Designing a minibinder against a BolA family protein

A tyrosine on one of the target's helices stands out at this binding site, with a phenylalanine farther along the helix and a strand and several histidines nearby. The target is a BolA family transcriptional regulator from a Rickettsiales bacterium, and the binder is a helical protein of 91 residues.

Target sequence: MLEKKRIEEILNISFAPSFLQVIDNSKDHEGHVGVKGNHGETHFYIKMNSDLFKQLNKVQMHQKVYTVLKEEFDRGLHAVQLDLN

Starting binder: PTKEEIDELAQQAFEHFLTLSKVIGFSDNRIASLAENFKYFIVQLVSENIDSEEEREKFVKLLEEIFEEEGLTDLFKKLMAAVAKYLEENQ

All structures and binding effects described here are computed, and none is measured. The binder's first helix lies against the target's Val59, His62, Gln63, Tyr66 and Phe73, while its second reaches the target's His78 to Leu82. Each mutant changes the binder and is compared with the best design so far, the incumbent.

We begin with phenylalanine in place of Arg30 and tyrosine in place of Glu48. The arginine, in a loop, hydrogen-bonds to the backbone of the target's Phe73, and the glutamate rests against the target's Lys58. Computed binding goes down sharply. The model finds no reliable pose, and neither mutation can be blamed individually.

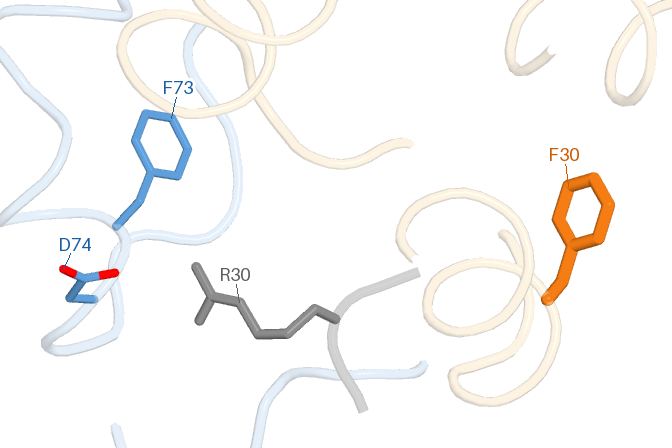
Phenylalanine in place of Arg30, overlaid on the earlier pose near the target's Phe73 and Asp74, with the old side chain gray, the new one orange and target residues blue. Here and below, any dashes link polar atoms that lie close in one sampled model; a bond that most other predictions lack is treated as absent in the text.

The next mutant has aspartate in place of Asn29, a loop residue without lasting target contact, and asparagine in place of Tyr40, which hydrogen-bonds to the target's His29 and covers its Ala79, Val80 and Gln81. It ranks better and becomes the incumbent. Asp29 makes no steady contact, while Asn40 touches the target's Gln81 and hydrogen-bonds to its Val80 backbone. A small amide suits a strand edge, but either mutation could account for the gain.

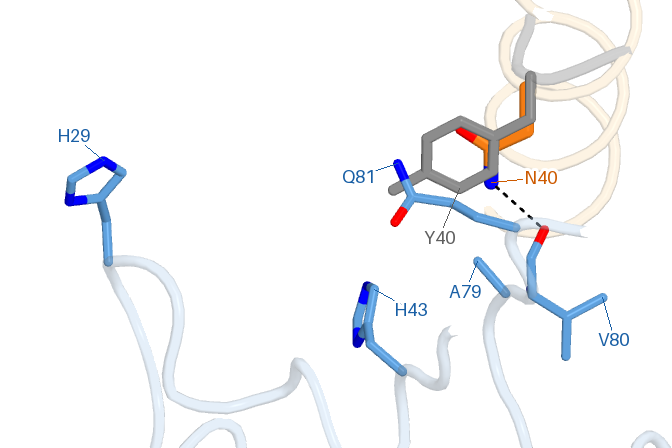
Asparagine in place of Tyr40, beside the target's His29, Ala79, Val80 and Gln81.

Now take leucine in place of both Asn37 and Phe41 on the second helix. Asn37 hydrogen-bonds to the target's Tyr66 and to its backbone at His78 and Val80, and Phe41 leans on the target's Val59 and His62. The mutant falls far behind in the prediction, with no dependable pose. Leucine can supply neither the amide's hydrogen bonds nor the ring's broad face, and both losses may matter.

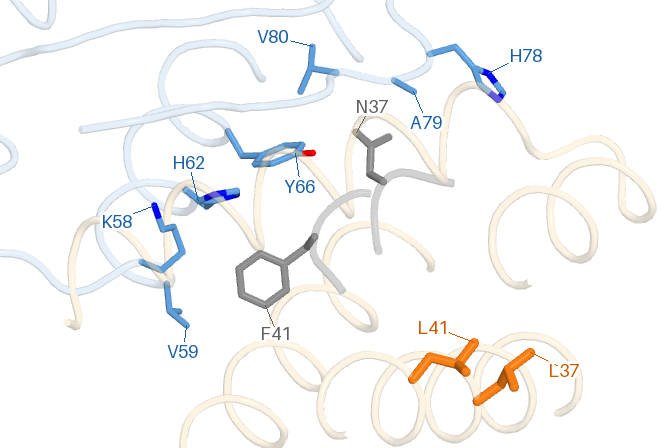
Leucine in place of Asn37 and Phe41, overlaid on the earlier pose near the target's Val59, His62, Tyr66 and Val80.

Asparagine in place of Leu20 changes a first-helix residue that sits against the target's Tyr66. By the model, this mutant is much less likely to bind. No convincing complex emerges, which suggests that the tyrosine ring needs a nonpolar partner here.

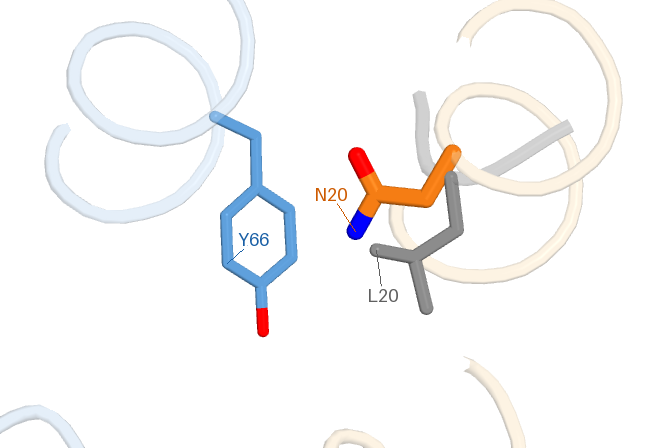
Asparagine in place of Leu20, near the target's Tyr66.

One turn away, leucine in place of His16 replaces a residue touching the target's His62 and Tyr66. The ranking hardly moves, and the incumbent stays. Leucine keeps both contacts and adds the target's Gln63, so the histidine's polar ring appears dispensable.

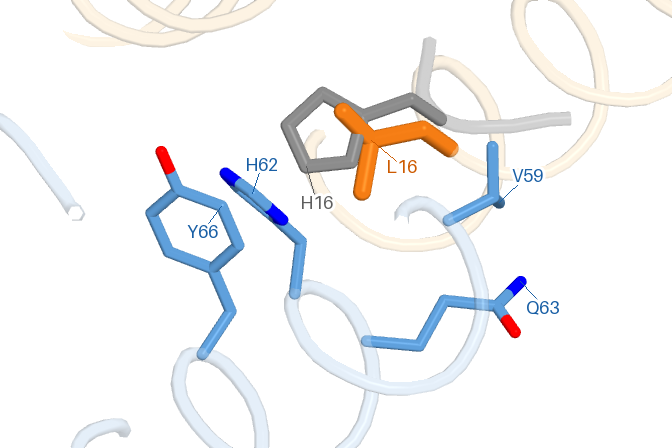
Leucine in place of His16, among the target's Val59, His62, Gln63 and Tyr66.

Lysine in place of Ile66 and alanine in place of Glu68 alter the binder's third helix, where neither residue has a steady target contact. Computed binding goes up, and both are carried forward. The new residues also stay clear of the target. Elsewhere, binder Val23 gains contact with the target's Phe73, and binder Glu48 loses its salt bridge to the target's Lys58. Any effect is presumably indirect.

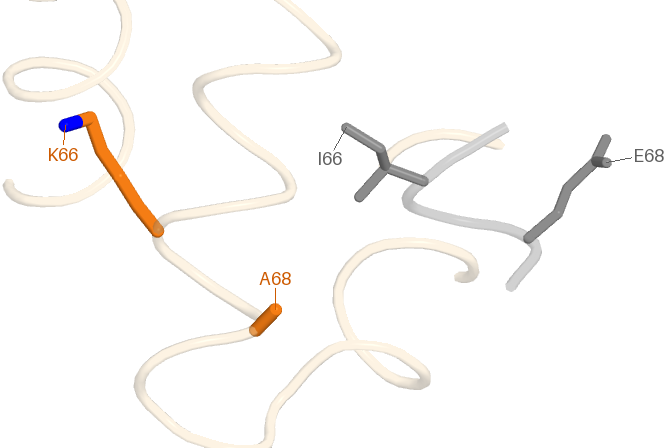
Lysine in place of Ile66 and alanine in place of Glu68, with the old binder overlaid on the new pose.

Consider valine in place of Ile24, which touches the target's Phe73, with arginine in place of Glu36, which hydrogen-bonds to the target's His43 and His78. The pair is expected to reduce affinity greatly. Val24 still reaches the phenylalanine, and Arg36 lies against both histidines without hydrogen-bonding to them. Binder Arg30 gains a bond to the target's Leu77 backbone. The charge reversal is a plausible cause, though the shorter valine may contribute.

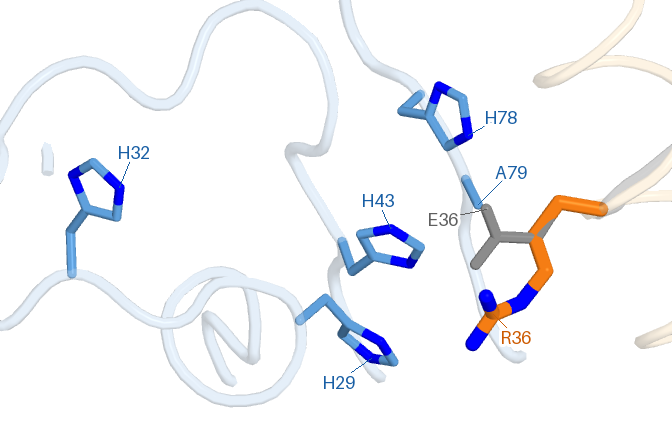
Arginine in place of Glu36, near the target's His32, His43, His78 and Ala79.

Another mutant combines arginine in place of Leu20, the partner of the target's Tyr66, with glutamate in place of Arg30, which bonds to the target's Phe73 backbone. It ranks far worse, and no pose can be trusted. The result fits a need for nonpolar packing at position 20, but glutamate also cannot donate the arginine's hydrogen bond.

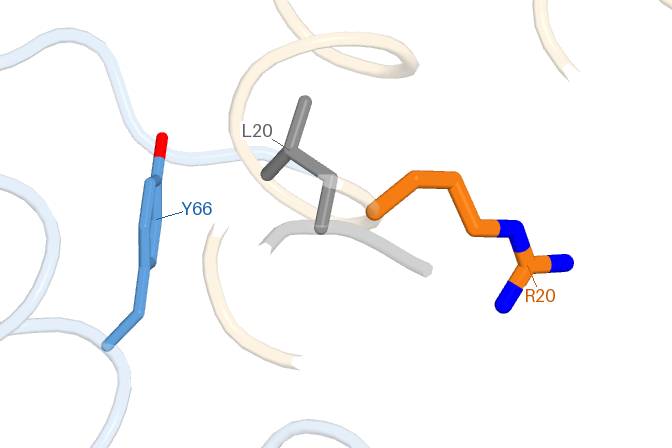
Arginine in place of Leu20, near the target's Tyr66.

Leucine in place of His16, against the target's His62 and Tyr66, returns with lysine in place of Glu57, a third-helix residue lacking steady target contact. This mutant comes out ahead in the prediction and becomes the incumbent. Leu16 again adds the target's Gln63, the binder's Glu15 backbone hydrogen-bonds to that glutamine, and binder Ala32 meets the target's Val33. Leucine alone made little difference earlier, so Lys57 or the combination may be responsible, although the lysine has no lasting contact.

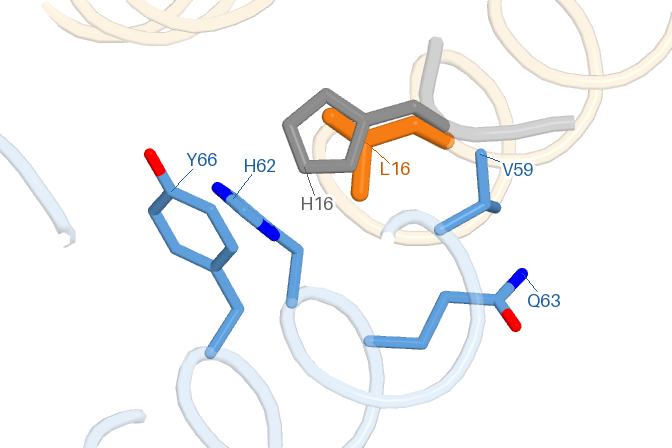
Leucine in place of His16, with the target's His62, Gln63 and Tyr66.

Isoleucine in place of Asn37 changes only the residue that bonds to the target's Tyr66, His78 and Val80. Computed binding goes down steeply. Isoleucine still touches the target's Tyr66, Phe73 and Ala79, but the hydrogen bonds vanish, and binder Asn40 loses its hold on the strand. Filling the space is apparently not enough when polar groups around it need partners.

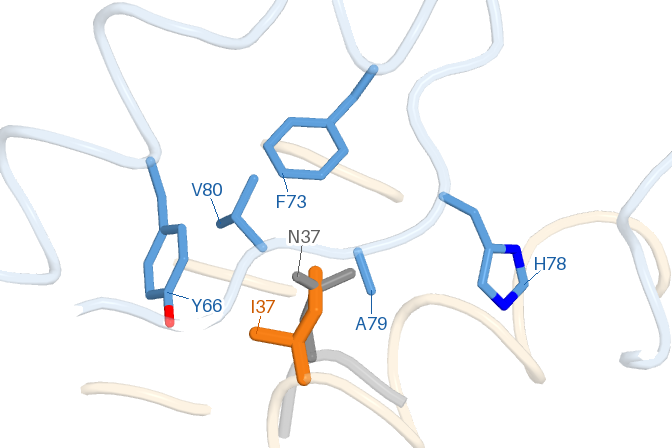
Isoleucine in place of Asn37, among the target's Tyr66, Phe73, His78, Ala79 and Val80.

Next come tryptophan in place of Glu36, now bonded to the target's His32, His43 and His78, and leucine in place of Gln44, which grazes the target's His62 and Leu82. The mutant ranks worse. Trp36 lies against the first two histidines without hydrogen bonds, Leu44 only brushes His62, and binder Asn37 loses its bond to the target's Tyr66. Lost polar contacts probably outweigh the added bulk, though the two mutations cannot be separated.

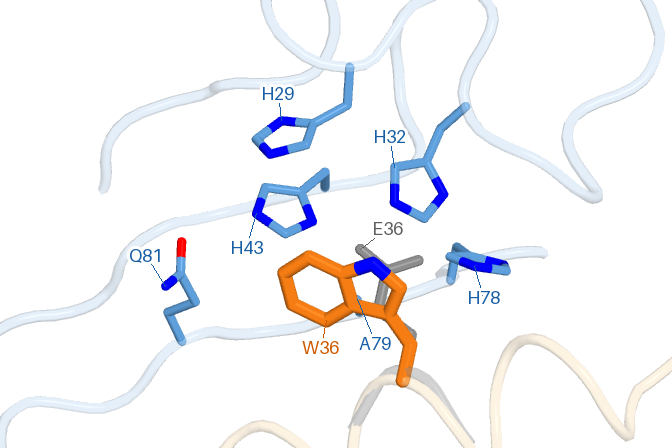
Tryptophan in place of Glu36, near the target's His32, His43, His78 and Ala79.

Alanine in place of Glu88 affects a fourth-helix residue with no steady target contact. Computed binding is essentially unchanged, and the mutation is not kept. The alanine is likewise out of contact, and binder Glu36 loses its packing against the target's His78 at no evident cost.

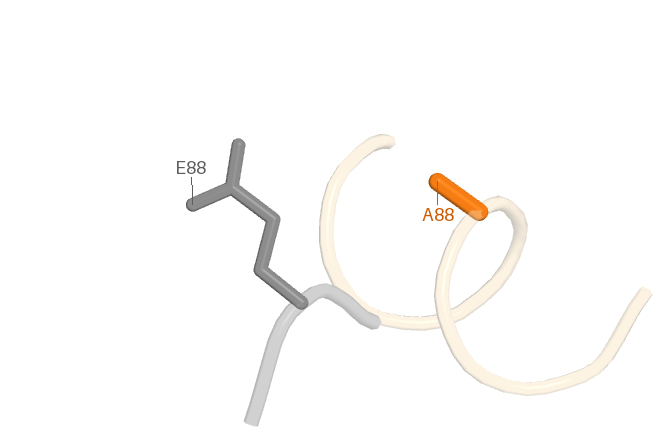
Alanine in place of Glu88, with the old binder overlaid on the new pose.

Glutamine in place of Ala32 lengthens a second-helix residue that touches the target's Val33. The prediction puts it level with the incumbent, which stays. Gln32 merely skims the target's His78, suggesting a peripheral position.

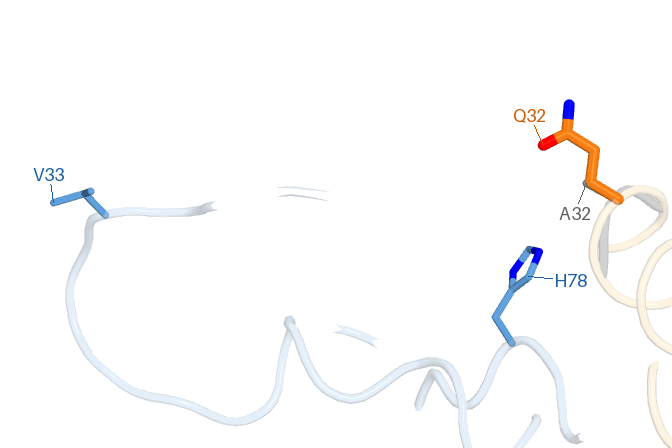
Glutamine in place of Ala32, near the target's Val33 and His78.

Tyrosine in place of Asn40 restores the starting residue where asparagine bonds to the target's Val80 backbone and touches its Gln81. This mutant ranks about the same, so asparagine remains. The ring lies on both residues, perhaps trading a hydrogen bond for packing. Asn40 therefore cannot safely be credited with the earlier gain, which may owe something to binder Asp29.

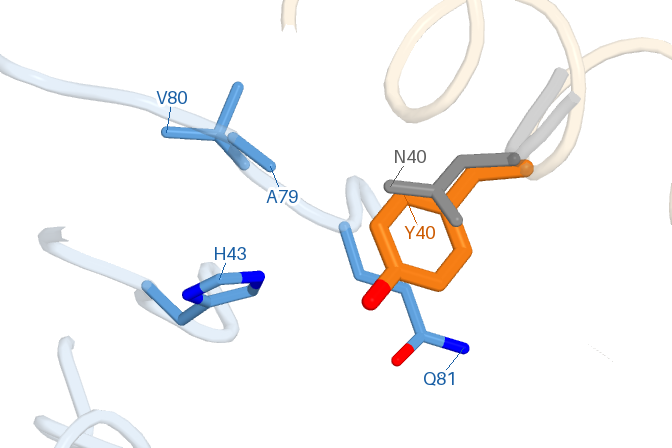
Tyrosine in place of Asn40, beside the target's Ala79, Val80 and Gln81.

Alanine in place of Ile24 shortens a side chain resting on the target's Phe73. A large reduction in affinity is expected. Alanine no longer reaches the target, and binder Asn37 loses its bond to the target's Tyr66, although binder Arg30 gains a salt bridge to the target's Asp74. Hydrophobic bulk here seems to steady the neighboring interface as well.

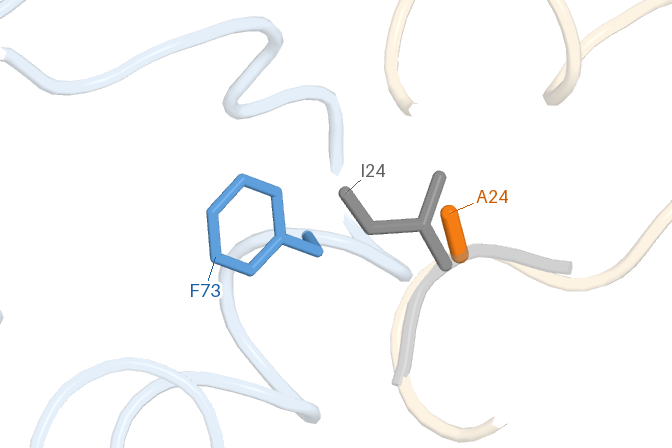
Alanine in place of Ile24, near the target's Phe73.

Serine in place of Gln12, which touches the target's Val59, is paired with phenylalanine in place of Glu36, the partner of the target's histidines. The mutant comes out behind in the prediction. Ser12 keeps its contact, while Phe36 meets the target's His43 and Ala79 without hydrogen bonds. Binder Leu16 and Asn40 also lose packing. Every replacement of Glu36 has accompanied a decline, which suggests the carboxylate matters, although none was tried alone.

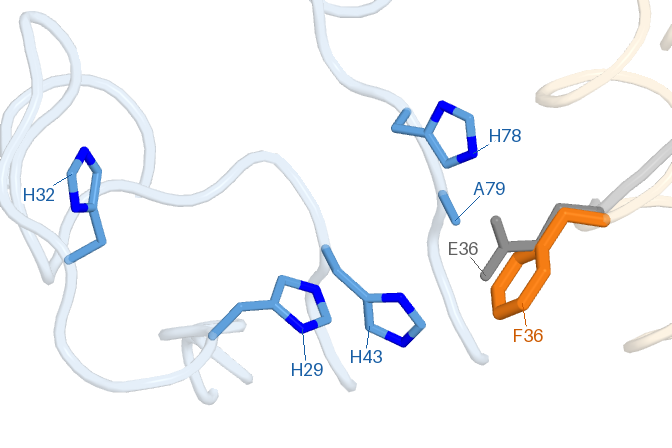
Phenylalanine in place of Glu36, near the target's His32, His43, His78 and Ala79.

Alanine in place of Lys39 trims a second-helix residue that has no lasting target contact. The model finds this mutant more likely to bind, and it becomes the incumbent. Ala39 makes no steady contact either, and binder Ala32 and Glu36 each lose some packing. The contacts do not explain the gain, though alanine may favor the helix.

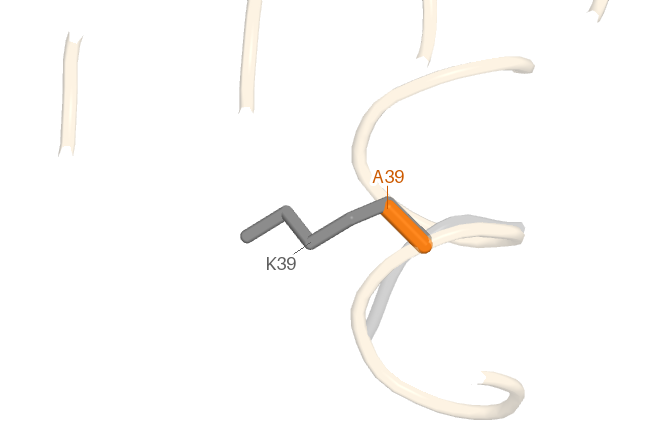
Alanine in place of Lys39, with no target residue close enough to be drawn.

That mutant is the best overall, ranking far better than the start with a confidently predicted interface. It carries Leu16, Asp29, Ala39, Asn40, Lys57, Lys66 and Ala68.

Final binder: PTKEEIDELAQQAFELFLTLSKVIGFSDDRIASLAENFANFIVQLVSENIDSEEERKKFVKLLEEKFAEEGLTDLFKKLMAAVAKYLEENQ

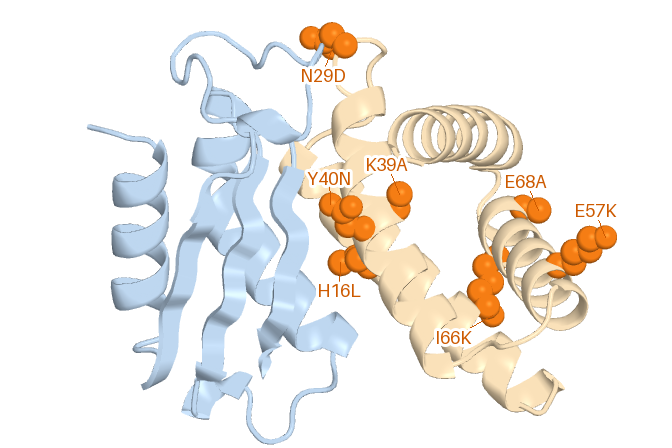
The final complex, with the target pale blue, the binder pale orange and side chains that differ from the start as orange spheres.

For this target, the predictions favor nonpolar packing on its aromatic rings, with binder Leu20 on the target's Tyr66 and binder Ile24 on its Phe73. They also favor a small amide at binder position 37, bonding to the target's tyrosine and backbone, and probably a glutamate at position 36, facing the target's histidines. Binder Arg30 and Phe41 are prudent to keep, though they were only changed in pairs. Positions 16, 32 and 40 tolerate some variety, and changes away from the interface can help. The predictions argue against a polar residue at binder position 20, a small one at 24, a hydrophobic one at 37 and, less certainly, a positive or aromatic one at 36.